# Interface substitutions in a minibinder against a BED-type domain-containing protein

The target was a BED-type domain-containing protein, represented by this sequence: MAMKKKPPVMTECEVKVRGRWLPCTLFEALVERSELMRCKYCHGPVQALKESSTGARAHIEHLQSHPGCRFPVSKFCGVESKHPLALK

The starting minibinder had this sequence: GSEAEAREFIARLAVKPFAIAGESILRRAQPKNRREYRRARRAIEREYRRTARLVRDSPSQVRRLNALHGLFLEALARELREALARQ

Backbone model:
Amino acid sequence: MAMKKKPPVMTECEVKVRGRWLPCTLFEALVERSELMRCKYCHGPVQALKESSTGARAHIEHLQSHPGCRFPVSKFCGVESKHPLALK
Amino acid sequence: GSEAEAREFIARLAVKPFAIAGESILRRAQPKNRREYRRARRAIEREYRRTARLVRDSPSQVRRLNALHGLFLEALARELREALARQ
Repeated sequence: MAMKKKPPVMTECEVKVRGRWLPCTLFEALVERSELMRCKYCHGPVQALKESSTGARAHIEHLQSHPGCRFPVSKFCGVESKHPLALK
Repeated sequence: GSEAEAREFIARLAVKPFAIAGESILRRAQPKNRREYRRARRAIEREYRRTARLVRDSPSQVRRLNALHGLFLEALARELREALARQ
């Protein structure tokens, strides 16, 4: 397993289009306005954040964290489970 | 209707190749000077023009395309600015 120097962040998710969950890249997520987006692992709702002027890189994050999701790594309890607010 | 929804879905699909191409250009370019920046910018502009022709009859997809385009240009300019600051 390759390990990065920076803590890994979510850079992809899923978007619901015409009743189906489809892959969604970071830049697509940054411009998405009218569709629901969810984590591809725990299915919890997510949002995309732009790169900040102070150096935080663009990424995708949960609206509410869930310790059963591998992201963010710092809060992961070690056992994956579906988000309590998982989107179907 | 479903016909309008299908047209909108097809237009949405036409924007995805631009998103993929623009992200790839950003990742590879890593401009260190204005010449490299302009080369990458032109590559993004070519993809933008190609896509704009495909989605011009869908106002919502034109808005998405333009937003993506703006984000790519902002990211590219930021990379150049950071590279010049290191010199």

All structures and outcomes described here were computed, and none rests on an experimental measurement.

## The binder's contacts around target Phe27

The substitution Leu71→Val shortened a side chain in the binder's third helix that lay against target Phe27, Leu30 and Val31. Computed against the starting design, the outcome was strongly negative for binding. The mutant could not be placed reliably on the target, leaving no contacts from which to infer a cause.

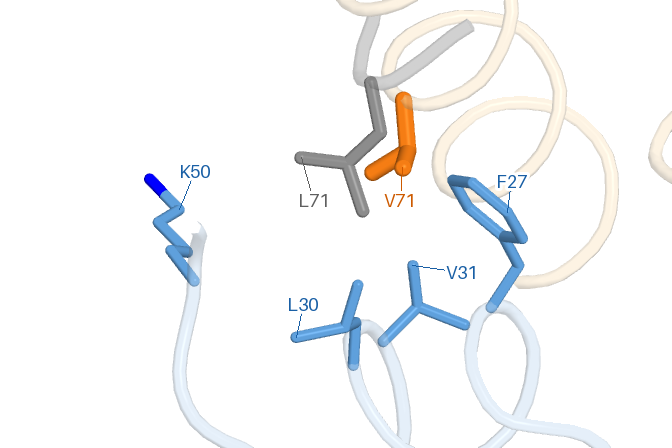
Binder Leu71→Val, with the old side chain in gray, the new one in orange, and target Phe27, Leu30 and Val31 in blue. Here and below, any dashes link polar atoms that lie close in one sampled model; the description keeps to bonds found in a majority of the models.

Leu71→Arg introduced a long, charged side chain at the same site. As I read the prediction, this was a large loss for binding. No dependable binding mode emerged, plausibly because charge is costly to bury against a nonpolar surface.

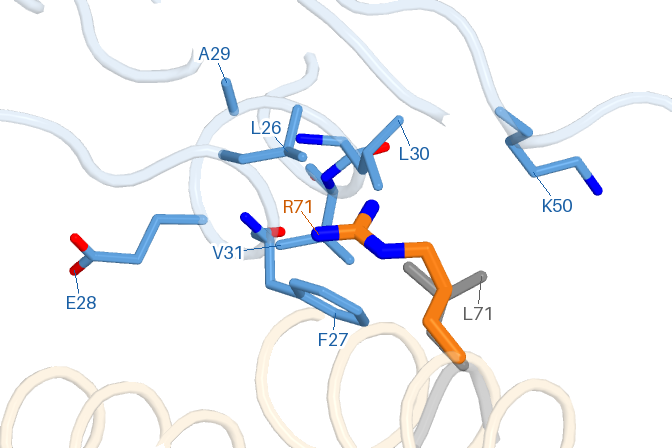
Binder Leu71→Arg, overlaid on the earlier pose, with target Phe27, Leu30 and Val31.

The binder was next changed by Leu71→Thr, offering that surface a small polar residue. What followed for predicted binding was no net effect, and leucine was retained. Thr71 touched only target Phe27, while binder Glu5 gained a salt bridge to target Arg18. These contacts did not readily explain why threonine was tolerated when the similarly shaped valine was not.

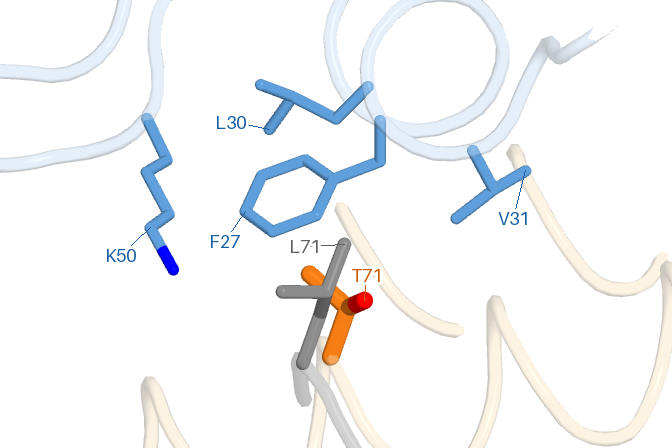
Binder Leu71→Thr beside target Phe27, Leu30 and Val31.

In the binder's first helix, Glu23→Val replaced a residue that hydrogen-bonded to target Thr25 and rested against Phe27. Its modelled effect on binding was judged strongly unfavorable. The complex was too uncertain to interpret, although losing a side chain able to accept hydrogen bonds was a likely cause.

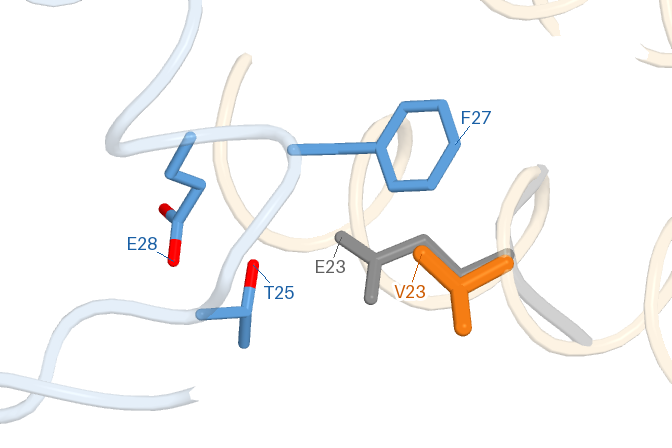
Binder Glu23→Val, overlaid on the earlier pose, with target Thr25, Phe27 and Glu28.

Leu71→Phe placed an aromatic ring where the binder's leucine had met target Phe27, Leu30 and Val31. The computed verdict was greatly reduced binding. No trustworthy arrangement was found; the rigid ring may have been too bulky, and hydrophobicity alone was apparently insufficient.

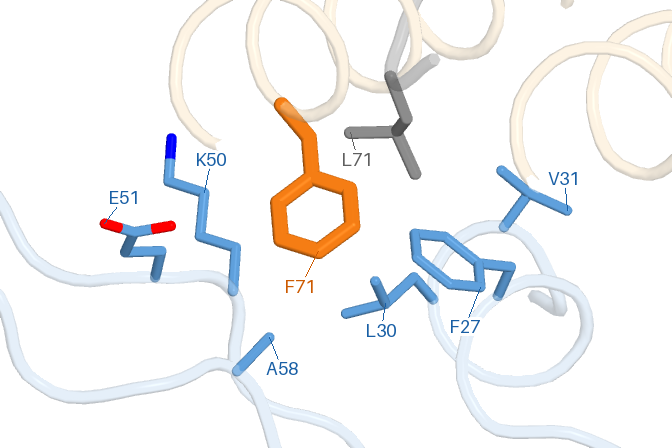
Binder Leu71→Phe near target Phe27, Leu30 and Val31.

Glu23→Tyr exchanged the binder's carboxylate beside target Thr25 and Phe27 for a phenol. Relative to the starting design, the computed result was sharply negative for binding. The mutant's position on the target was unresolved. Together with the valine result, this suggested a need for glutamate's charge or hydrogen-bonding geometry, which a hydroxyl on a ring could not supply.

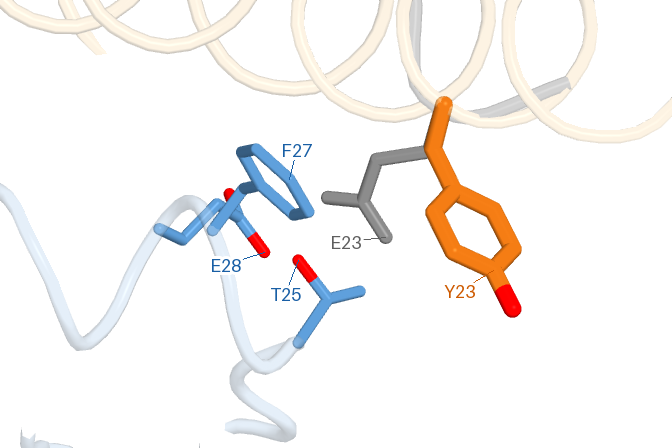
Binder Glu23→Tyr, overlaid on the earlier pose, with target Thr25, Phe27 and Glu28.

## The target's strands and nearby charges

Phe9→Ile removed a ring in the binder's first helix that contacted target Val17 and Arg18. In my reading, predicted binding was essentially unaffected. Ile9 lay against target Arg20 instead, and binder Glu5 came to touch target Arg18, a rearrangement that may have compensated for the missing ring.

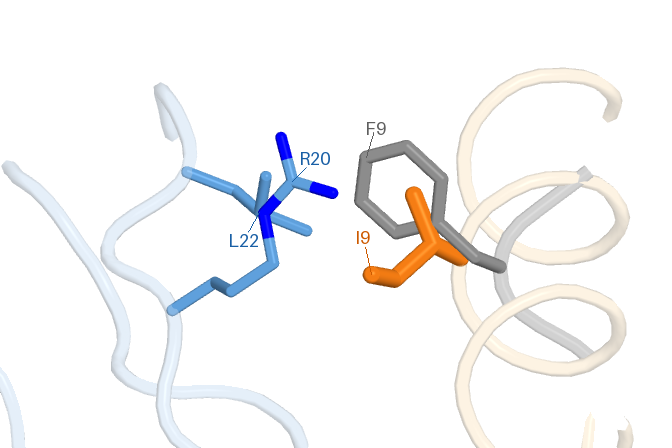
Binder Phe9→Ile, with the earlier binder overlaid on the new pose, near target Arg20 and Leu22.

The same contact with target Val17 and Arg18 was then altered by Phe9→Leu. No net change in predicted binding followed. Leu9 only grazed target Arg18, while binder Arg64 gained a salt bridge to target Glu28. Close packing at position 9 thus seemed dispensable, although neither aliphatic substitution was kept.

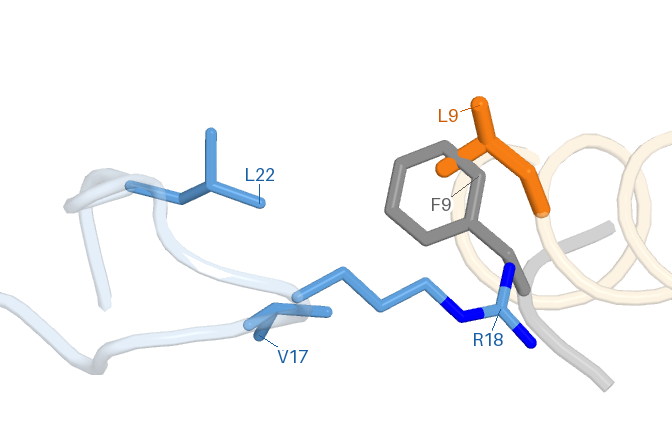
Binder Phe9→Leu beside target Val17, Arg18 and Leu22.

Glu82→Arg reversed a charge in the binder's third helix, at a position with no persistent target contact. The evaluation returned a neutral prediction for binding, and glutamate stayed. Arg82 formed a salt bridge with target Glu51, but such pairs may add little where water competes for the charges.

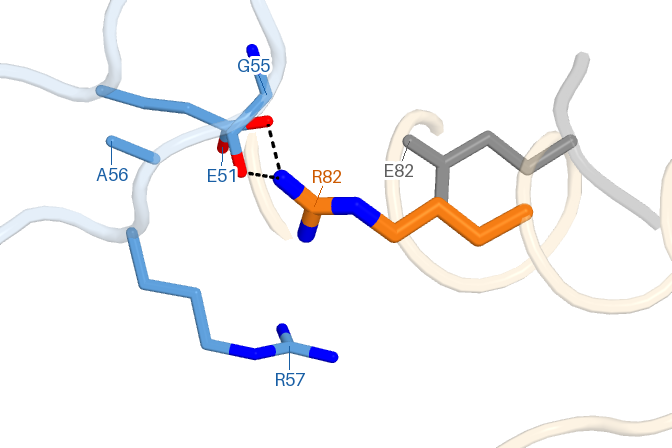
Binder Glu82→Arg near target Glu51 and Arg57.

Lys16→Leu, in the binder's first helix, replaced a residue that hydrogen-bonded to the backbone of target Pro23 and lay against Glu28, forming a salt bridge with it. The predicted verdict was far weaker binding than in the starting design. No reliable complex resulted, probably because leucine's side chain could make neither polar interaction.

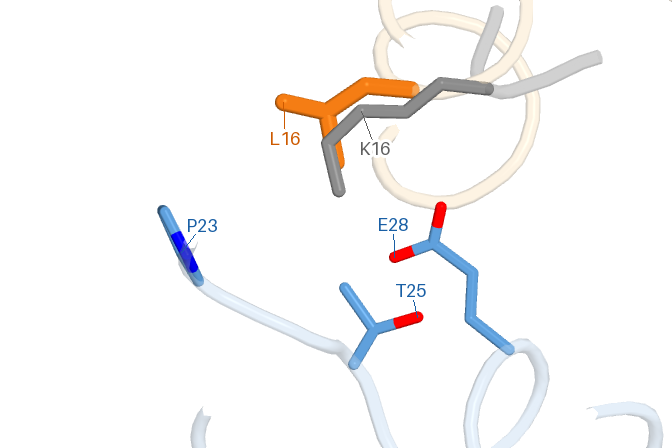
Binder Lys16→Leu with target Pro23, Thr25 and Glu28.

One helical turn away, Arg12→Tyr replaced a binder residue that touched target Val17 and formed a salt bridge with Glu32. Computed against the starting design, the outcome was positive for binding, and this mutant became the best design so far. Tyr12 kept the Val17 contact without the salt bridge, while binder Arg64 paired with target Glu28. The ring may have suited the nonpolar valine better; the Arg64 pairing was a doubtful explanation alone, having also accompanied the neutral Phe9→Leu.

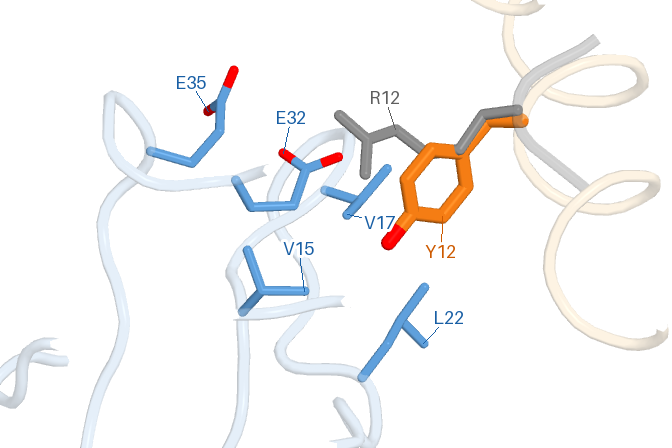
Binder Arg12→Tyr near target Val17, Leu22 and Glu32.

## The binder's first and second helices

With Tyr12 carried forward, Tyr37→Phe removed a hydroxyl from a residue in the binder's second helix that made no consistent target contact. I read the prediction as a non-event for binding, and the substitution was not adopted. Phe37 likewise stayed clear of the target, which probably explained the result, although binder Ala75 gained contact with target Phe27.

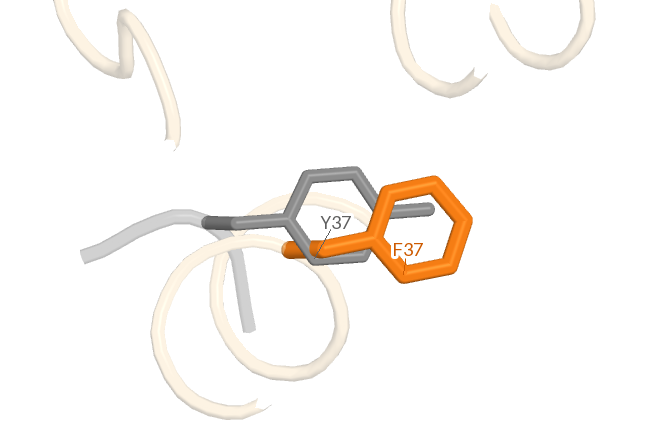
Binder Tyr37→Phe, with no target residue near enough to be drawn.

The binder's first helix was then changed by Leu26→Ala, trimming a side chain that leaned on target Phe27. This brought no net effect on modelled binding, and leucine remained. Ala26 had no lasting contact with the target, while binder Leu68 reached target Glu28. The lost contact was presumably peripheral.

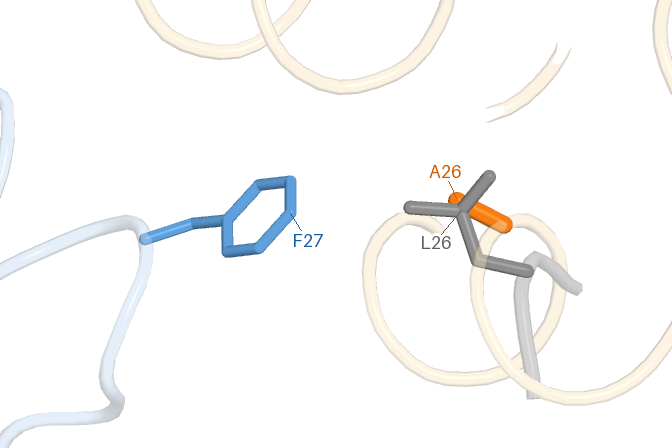
Binder Leu26→Ala beside target Phe27.

Phe9→Lys put a positive charge where the ring, in the best design so far, touched target Val17, Arg18 and Leu22. Its predicted effect on binding was judged highly unfavorable. Binder Lys9 sat close to target Arg20 and made none of the former contacts. Since isoleucine and leucine had been tolerated, albeit before Tyr12 was introduced, repulsion seemed a likelier cause than loss of the ring.

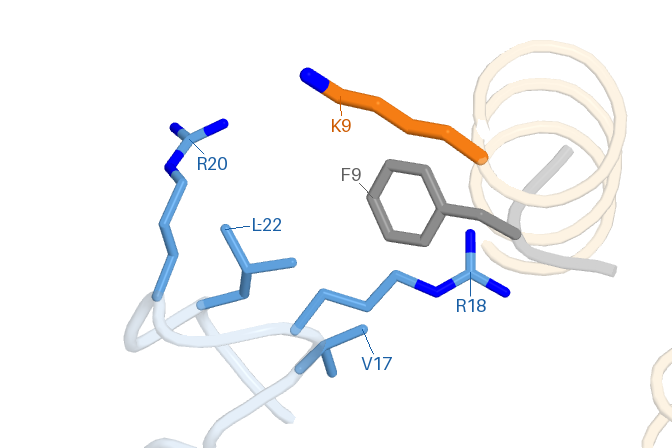
Binder Phe9→Lys with target Val17, Arg18, Arg20 and Leu22.

## The surfaces at target Val31 and Val17

Ala67→Phe enlarged a small residue in the binder's third helix that touched target Val31. The computed verdict was reduced binding relative to the best design so far. Phe67 still contacted Val31 and gained no other partner. Crowding was possible, but the contacts did not establish a cause.

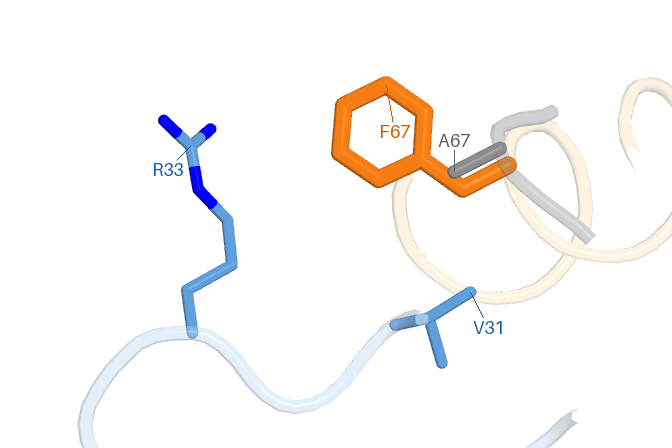
Binder Ala67→Phe near target Val31 and Arg33.

Phe9→Tyr added a hydroxyl to the binder's ring lying against target Val17, Arg18 and Leu22. Computed against the best design so far, the outcome was flat for binding, so phenylalanine was kept. Tyr9 preserved those contacts, and binder Ala75 met target Phe27. The hydroxyl was apparently accommodated without contributing.

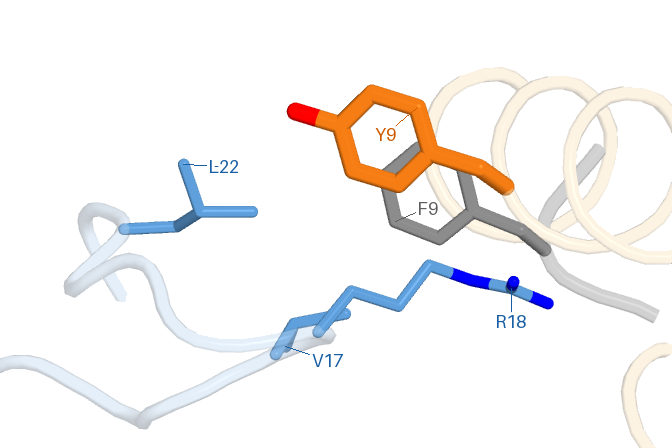
Binder Phe9→Tyr beside target Val17, Arg18 and Leu22.

Leu68→Ile moved the branch point of a side chain in the binder's third helix that rested on target Phe27 and Val31. As I read the prediction, this was a gain for binding, and the substitution was carried forward. Ile68 kept those contacts and added target Glu28. Elsewhere, binder Glu23 gained a hydrogen bond to the backbone of target Leu26, and binder Glu82 no longer lay near the like-charged target Glu51. The altered shape may have seated the binder more favorably as a whole.

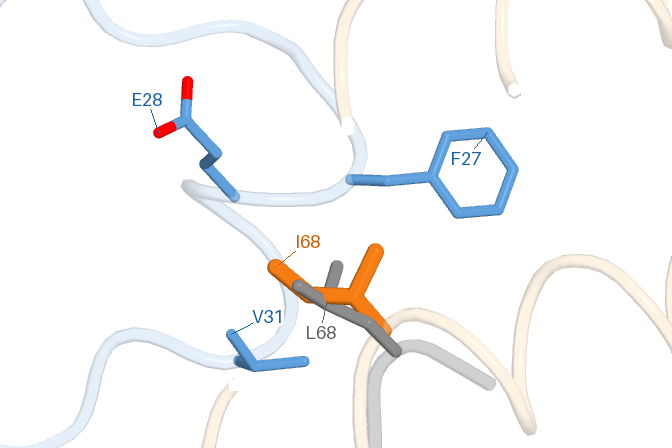
Binder Leu68→Ile with target Phe27, Glu28 and Val31.

## The interface as a whole

The best design overall combined Arg12→Tyr and Leu68→Ile. Its interface was modelled with confidence, and it was predicted to bind far better than the starting design.

Its sequence was: GSEAEAREFIAYLAVKPFAIAGESILRRAQPKNRREYRRARRAIEREYRRTARLVRDSPSQVRRLNAIHGLFLEALARELREALARQ

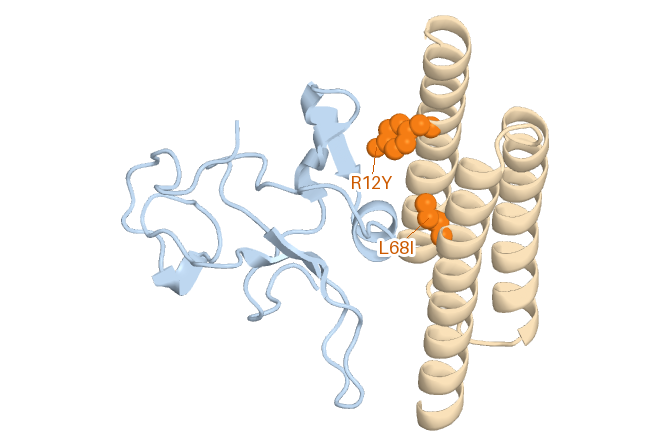
The final complex, with the target in pale blue, the binder in pale orange, and the substituted Tyr12 and Ile68 side chains as orange spheres.

The predictions favored a binder that covered the target's helical Phe27, Leu30 and Val31 with closely fitting nonpolar side chains, supplied by Ala67, Ile68, Leu71 and the untested Phe72. Shape appeared to matter more than bulk: isoleucine surpassed leucine at position 68, whereas phenylalanine was disfavored at 67 and 71. Position 71 also rejected valine and arginine, although it tolerated threonine.

They also favored keeping binder Lys16, paired with target Glu28 and the Pro23 backbone, and binder Glu23, hydrogen-bonded to target Thr25 and the backbone of Leu26 and Phe27. Every uncharged replacement tried at these positions carried a large predicted penalty. By contrast, binder Leu26 could be trimmed, and an added salt bridge from position 82 brought no predicted benefit.

Near target Val17, the predictions preferred tyrosine to arginine at binder position 12. At position 9 they favored an uncharged aromatic or aliphatic side chain, avoiding positive charge beside target Arg20.